# Mutating a minibinder against low-specificity L-threonine aldolase

The target is a bacterial low-specificity L-threonine aldolase.

Target sequence: MLQFVFLVGGTQTNQVVINSMLESYEGVISADTGHVAVHEGGAIEYSGHKVITIPSKEGKVSASDVETYMETFKSDFKKDHMVFPGMVYISHPTEYGTLYSKSELEELCKVCKQYQLPLFMDGARLGYGLMSDQSDMTIKDIAKYCDVFYIGGTKIGALCGEAIVFTKNNEPKQFTTRIKHHGALLAKGRLTGIQFLELFTDNLYFNISRHAIEMANKMKDGFINKGYRLYFDSPTNQQFFILSNEKIAELEQKVKFAVWEKYDDQHRVVRFATSWATTEENLNKLLELI

Starting binder sequence: FLRELLREVIRLAARPLTLSFAKAVLYNAFDDDDDSSSFFSADDDDSDSDEARSFREHRRLGRKLLRFKKERGLFDDDDFFRIR

Modelled complex:
């Protein structure tokens, strides 16, 4: 029932999966914050498909918002002049590091089935989501509720590589040819398989993902203990704090991190992301500097 | 040594069983908990077969690739914090 295909990177994976599952007149429904909508350089559009954005809540798409979009679309007397919705794309964790619950994913699955929309999960950071203390899902639940998803390797231990999982014996016809058509068929592509072989032996993928979560939890506690405010209580490896402009200027000399957005005239939101490779030594150095 | 790593990648990547091994271990991650014996070696004979030796060689190369990324600092710098 499960079919596996290995590609090199996330943007090419999203492009190839979405293009192969849509008719030329169809588009993909995404959160307005979705990676395919904002950070892929128009890759979906380049392949000939519209990204149909809907408002998100903390980076998530709700089943009710999909239903509302579909009912509005169906009732539009000019719908034959519009791009037809052909599938739903979500990311888990989201771009904000938030997570779908099992019940949220189940409700999405139900609505997608009701409207005959394949559900595709972008799992670029999947392991960090699955190993979060807040997670109530396993990889089996992802396979149960999604029609296709990918397991991100590039951000979780691999030099490069993503594993597409078709969950319903639904690999598109001539999928290897479609990959070649997009220029995405890697010479020596077995390189990605070698890495996933090791990652998925003896629970390595899950263990190194859990390590990033444990480092993030220690980071969060360390910032709180020194009196810093959380921007929000992140469940994953992406941690968001409110720092003064002066502290940011000082810290940037010694630490690389993301300046996320303005908070007020004197403060900004910053993001620190832990990884499978984050050492406790380097985390302690960070905590000494804040 | 980078040259030696590349030589091993090219040699093993030419084998037709490489993707079959990766798919097998991925498939086992979705097994029912009652069927945990699916990680069970077929028997002692498989540990000495050409297939079993190839499996172990592929795993060893995979570890080297993952280690290479970590040891050479080939992280996505825009994605993860680091001490300068």

All structures and outcomes here are model predictions, untested by experiment.

## Trial 1: K23I, F30L, L65Q, F80L

Model output for K23I, F30L, L65Q and F80L: greatly impaired binding. The variant cannot be placed reliably. Originally, binder F30 sits among target L2, F4, I139, A143 and F149, and binder F80 lies against target K155 and A273–S275. Leucine may fill these sites less well. Binder K23 and L65 also start in contact, with target F4 and L191 respectively, so no single mutation can be blamed. The starting design stays.

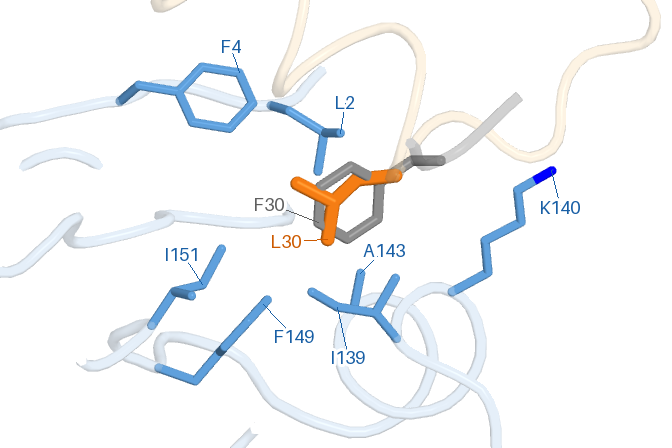
F30L near target L2, F4, I139 and F149, with the old side chain gray, the new one orange and target residues blue. In every panel, a dashed line is a polar contact in that particular model; the description keeps to bonds found in a majority of the models.

## Trial 2: R15N, A29I, L66M, R72E

From what the model says, combining R15N, A29I, L66M and R72E likely enhances binding. In binder helix 2, I29 keeps target F200 and adds F206. In helix 3, M66 keeps target L199 and trades A158 and E198 for G157, L204 and W276. Binder N15 loses a backbone hydrogen bond to target R190, while position 72 remains off the interface. Longer hydrophobic reach plausibly explains the gain, though no mutation is isolated. All four carry forward.

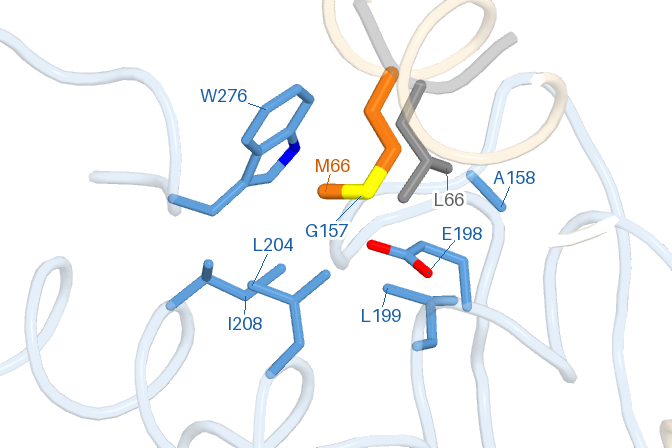
L66M among target G157, L199, L204 and W276.

## Trial 3: R84P

If R84P is introduced, binding is predicted to stay about the same. The binder's terminal arginine hydrogen-bonds to the backbone of target E252 and K254, whereas proline only rests against target K256. Removing a positive charge near that lysine may offset the lost bonds. R84 stays.

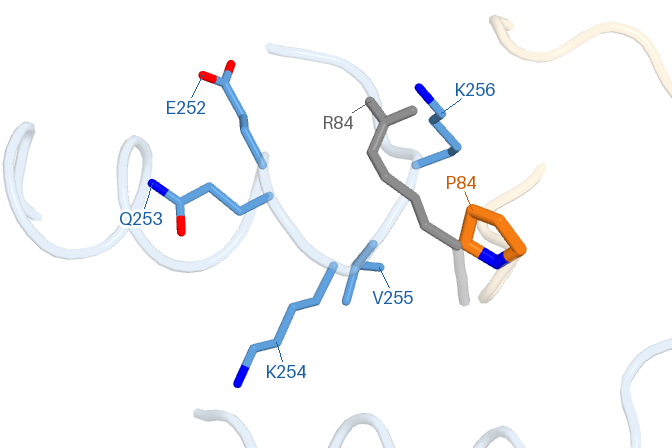
R84P beside target E252, K254 and K256.

## Trial 4: A13M, F21L, Y27E, S49A

A13M, F21L, Y27E and S49A together make predicted binding weaker. Binder M13 adds packing against target K188 and R190, binder L21 and E27 still meet target L197 and F4 respectively, and position 49 stays out of contact. Glutamate probably suits a phenyl ring less well than tyrosine does. However, binder T18 also loses target I194, and binder R59 loses target L197, so the cause is uncertain. None is kept.

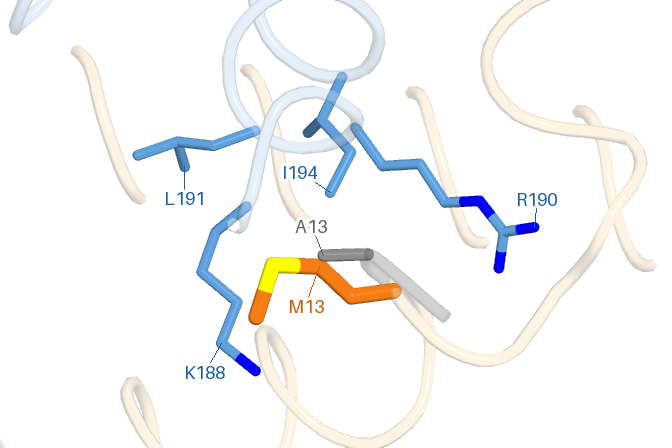
A13M beside target K188, R190 and L191.

## Trial 5: R59L

Model output for R59L: impaired binding. In binder helix 3, R59 forms salt bridges with target E198 and D202. Leucine touches target E198 and T201 but cannot pair with either charge. This acidic patch appears to favor a positive partner, and new polar contacts from binder K69 and D78 do not make up the difference. R59 stays.

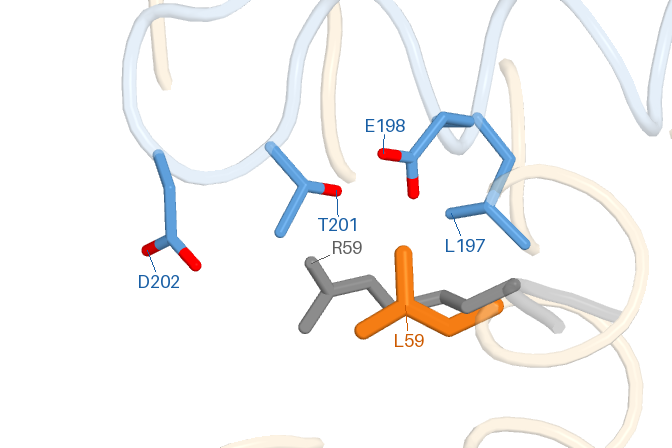
R59L facing target L197, E198, T201 and D202.

## Trial 6: L12M, A14G, A22E, F75Y

According to the model, L12M, A14G, A22E and F75Y together likely diminish binding sharply. No dependable complex emerges. Binder A22 normally tucks against target F6 and G193, where glutamate would probably bring too much bulk and a buried charge. Glycine may also loosen binder helix 1, and F75Y alters a ring resting on target W276 and A277. The set is dropped.

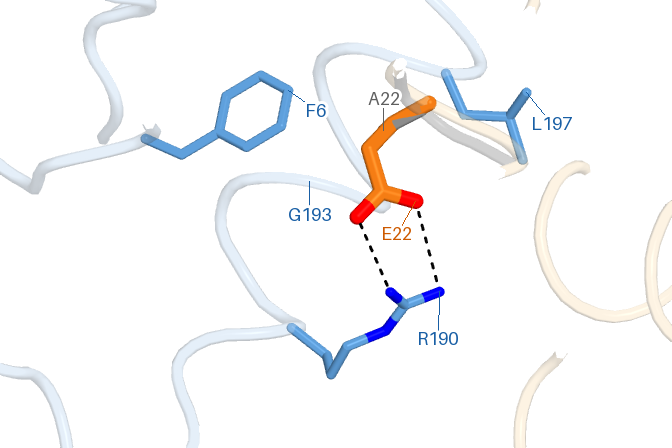
A22E near target F6, R190, G193 and L197.

## Trial 7: L19K, F21N, L26K, K69E

If L19K, F21N, L26K and K69E are introduced, binding is expected to weaken greatly. The binder shifts, and all three helix 2 positions disengage: 19 from target F6 and R190, 21 from target L197, and 26 from target F4, F6 and F200. This largely hydrophobic surface seems a poor match for polar replacements. Binder E69 still touches target L159 and W276 but lacks lysine's amine, losing the hydrogen bonds to the backbone of target T154 and A158. Nothing carries forward.

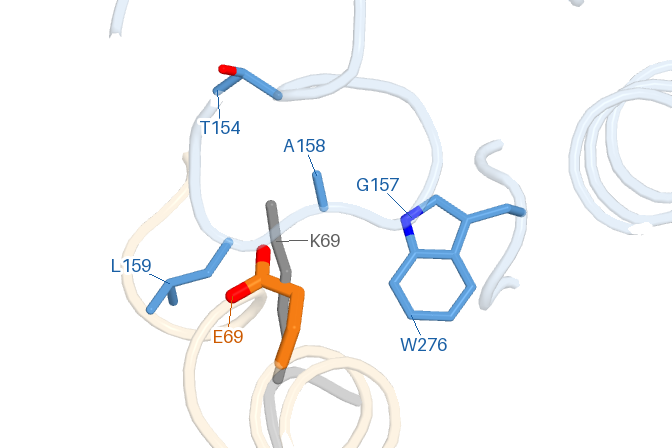
K69E near target T154, A158, L159 and W276.

## Trial 8: N15K, F30A, R59E, K70E

N15K, F30A, R59E and K70E make modelled binding much weaker. The binder's placement becomes uncertain, leaving only the old contacts as clues. F30A removes the ring from the pocket around target F4, I139 and F149, while R59E points an acid toward target E198 and D202. Both plausibly hurt, as might reversing the charge of binder K70 beside target W276. The best design so far is unchanged.

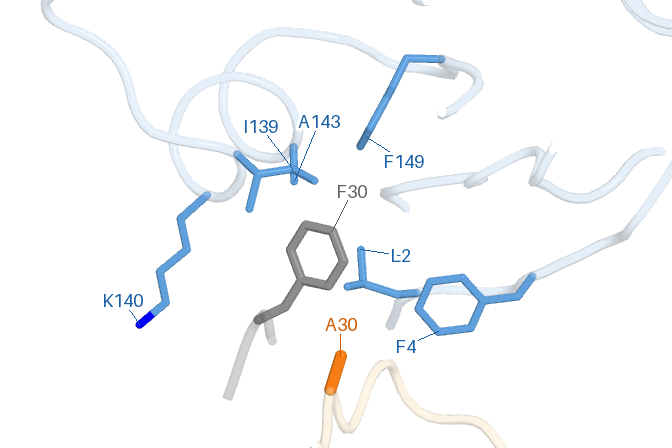
F30A, laid onto the earlier design's pose, among target F4, I139, A143 and F149.

## Trial 9: G62W

Model output for G62W: severely impaired binding. G62, in binder helix 3, only grazes target I194 and E198, yet tryptophan here is enough to leave the model without a reliable complex. Glycine probably allows the binder and target helices to approach closely, so sparse contacts need not mean spare room. G62 stays.

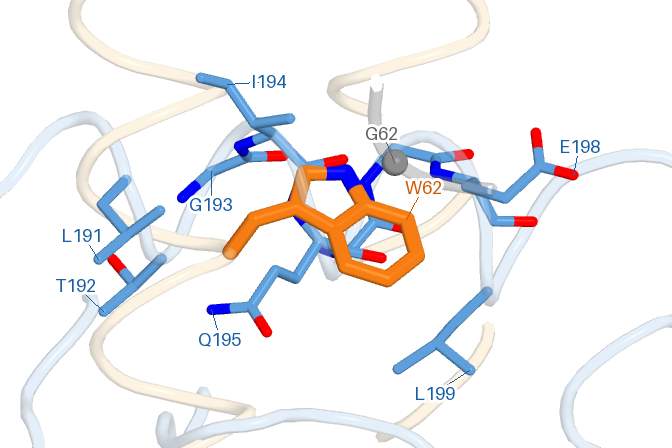
G62W, laid onto the earlier design's pose, against target I194, Q195 and E198.

## Trial 10: F1S, V9T, A13I, L61V

The model indicates that F1S, V9T, A13I and L61V together likely enhance binding. In binder helix 1, I13 keeps the backbone hydrogen bond to target R190 and adds packing against K188 and L191, while binder T9 eases away from that leucine. Binder V61 retains target I194, which binder L12 now also engages. Position 1 has no lasting contact before or after. The larger hydrophobic side chain at 13 may help, but its share cannot be separated. All four carry forward.

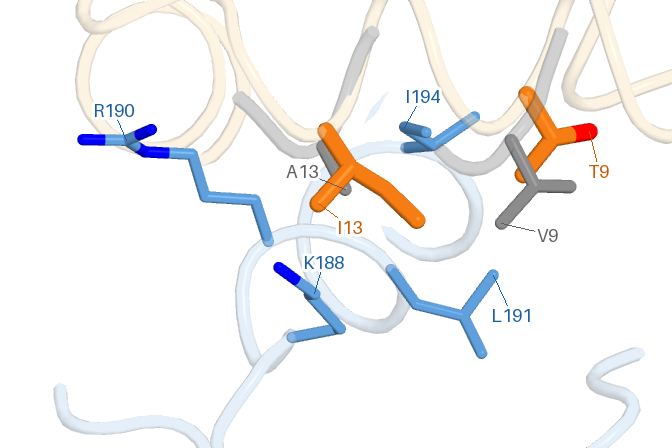
A13I and V9T beside target K188, R190, L191 and I194.

## Trial 11: D32N, R63M, L74F, F80K

If D32N, R63M, L74F and F80K are introduced, binding is predicted to weaken. D32N and R63M remove salt bridges to target K140 and E198 respectively. In the binder's tail, F80 lies against target Y128, K155 and A273–S275, whereas lysine only brushes target K256 and A273. Binder F74 finds no stable partner. Lost charge pairing and lost aromatic packing may both contribute. None is kept.

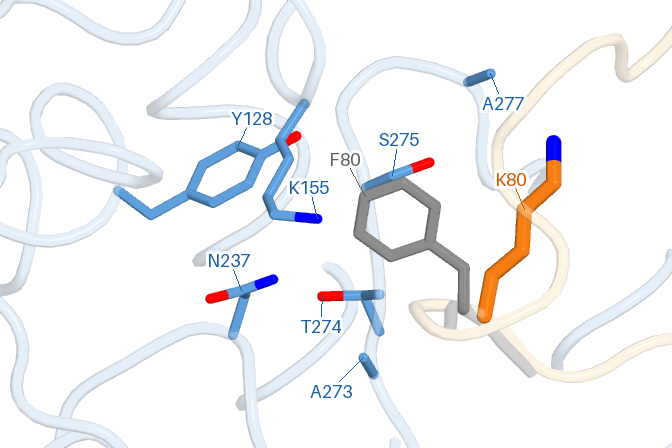
F80K near target Y128, K155, A273 and S275.

## Trial 12: F21M

F21M makes predicted binding stronger. In binder helix 2, phenylalanine rests on target L197, but methionine scarcely reaches it, and binder V25 loses its contact with the same leucine. The contacts do not explain the gain. F21M joins the best design so far.

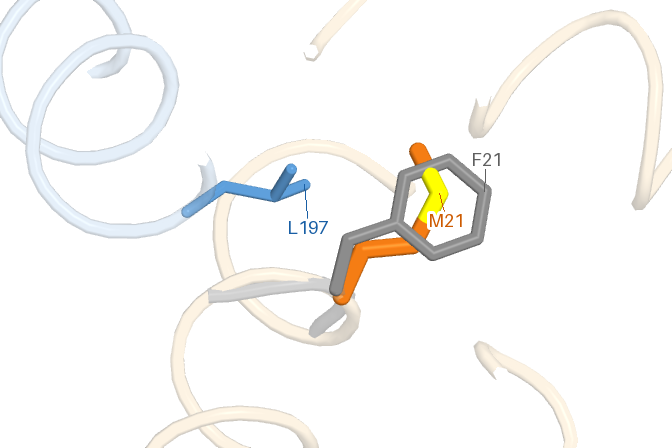
F21M beside target L197.

## Trial 13: T9N, F30I, F80Y, R84M

Model output for T9N, F30I, F80Y and R84M: greatly impaired binding. Binder I30 keeps target L2, F4 and I139 and adds V165, but loses K140, A143 and F149. Binder Y80 gains a hydrogen bond to the backbone of target K155 while giving up packing on K155 and A273. Binder N9 remains peripheral, and M84 loses the bond to target E252. A poorer fit at the two phenylalanine sites is a plausible cause. The set is dropped.

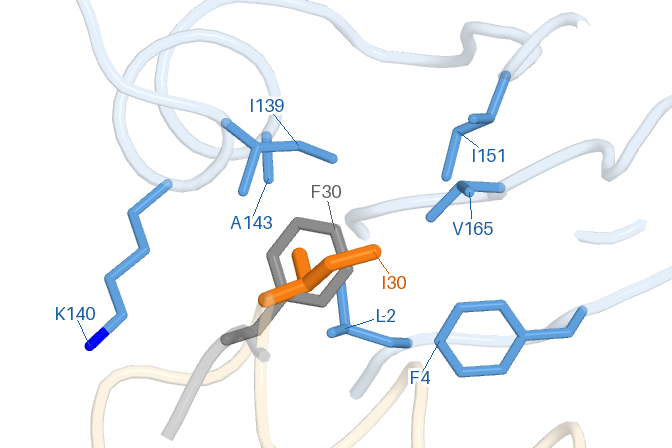
F30I among target L2, F4, I139 and V165.

## Trial 14: F30I, F81I, R82H, R84P

From what the model says, combining F30I, F81I, R82H and R84P likely diminishes binding. Binder I30 again reaches only part of its pocket. Binder I81 leaves the site lined by target M219, F272, L283 and L286, and positions 81, 82 and 84 lose their backbone bonds to target A273, K256 and K254. This suggests that binder F81 helps hold the tail in register, although its neighbors change too. Nothing carries forward.

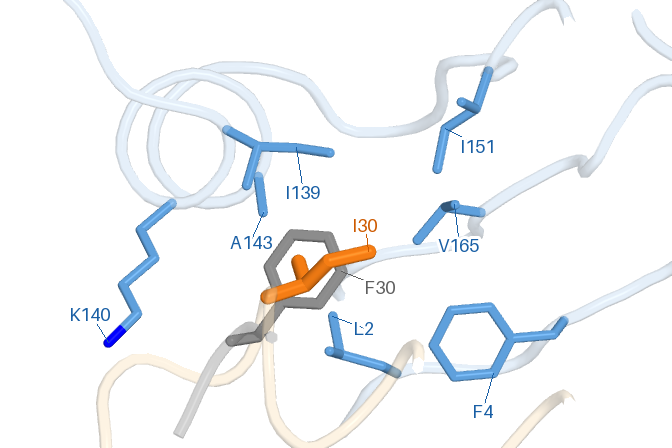
F30I with target F4, I139, K140 and A143.

## Trial 15: I29D, D79Q, I83E, R84W

If I29D, D79Q, I83E and R84W are introduced, binding is expected to weaken sharply. The model cannot settle on a placement. Acids replace binder I29, which covers target F200 and F206, and binder I83, which meets target N282, K285 and L286. Burying these charges is probably costly. D79Q also removes the charge that pairs with target R125 and R271. The best design so far stands.

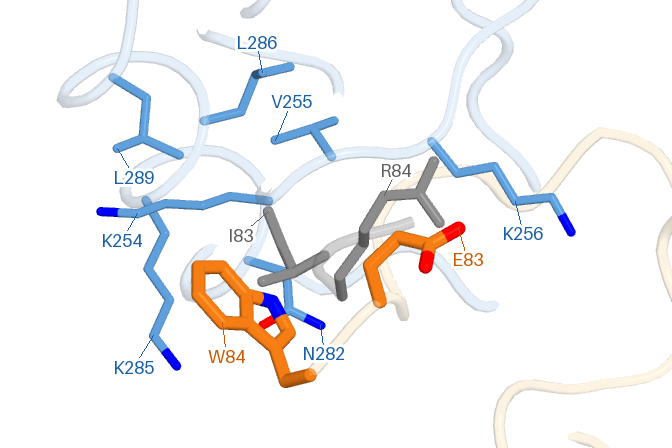
R84W and I83E near target K254, K256, K285 and L286.

## Trial 16: D32E, G62V, F80E, F81V

D32E, G62V, F80E and F81V make computed binding much weaker. Binder V81 keeps its backbone bond to target A273 but no longer reaches M219, F272 or L283. Binder E80 exchanges the ring's packing for hydrogen bonds to target S275 and T278. Binder E32 now lies against target K140, and binder V62 against target I194, Q195 and E198. Losing both rings may outweigh these additions, and valine may crowd the helices. None is kept.

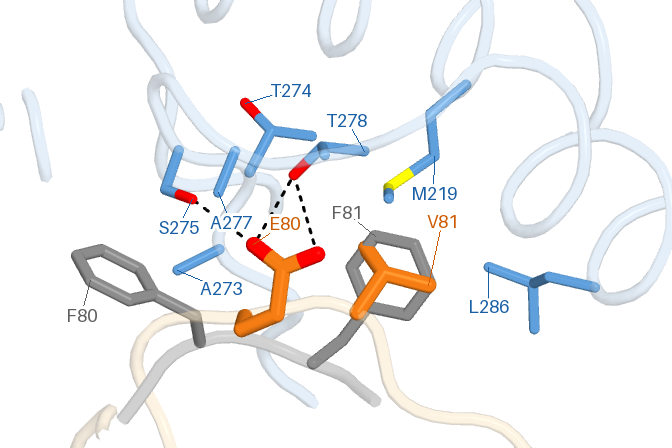
F81V and F80E near target M219, A273, S275, T278 and L286.

## Final design

The best design overall comes from trial 12 and carries F1S, V9T, A13I, R15N, F21M, A29I, L61V, L66M and R72E. It is predicted to bind far better than the start, with a confidently modelled interface.

Final sequence: SLRELLRETIRLIANPLTLSMAKAVLYNIFDDDDDSSSFFSADDDDSDSDEARSFREHRRVGRKLMRFKKEEGLFDDDDFFRIR

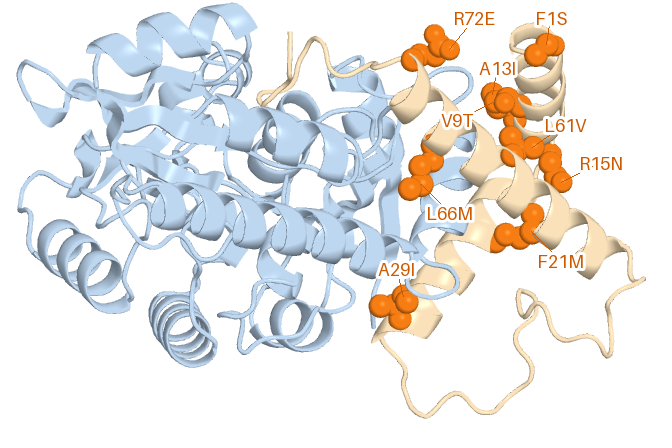
The final complex, with the target pale blue, the binder pale orange and side chains that differ from the start as orange spheres.

## What this target wants from a binder

Along binder helix 2, the predictions favor hydrophobic L19, L26 and I29 over target F4, F6, F200 and F206, with binder F30 in the pocket by target I139 and F149. Methionine is preferred to phenylalanine at binder position 21. Binder I13 and M66 extend hydrophobic packing toward target L191 and W276 respectively.

In the binder's tail, they favor phenylalanine at 80 and 81, the latter reaching target M219, F272 and L283, with backbone pairing alongside. Charges are favored where they have partners: binder R59 and R63 at the acidic patch around target E198, binder D79 by target R125 and R271, and binder K69 at the backbone of target T154 and A158.

The predictions argue against bulk at binder G62 and probably A22, charges on the hydrophobic contact positions, and smaller replacements for binder F30, F80 or F81. Only the preferences at 21, 59 and 62 rest on single mutations; the others are inferred from combined mutations and their contacts.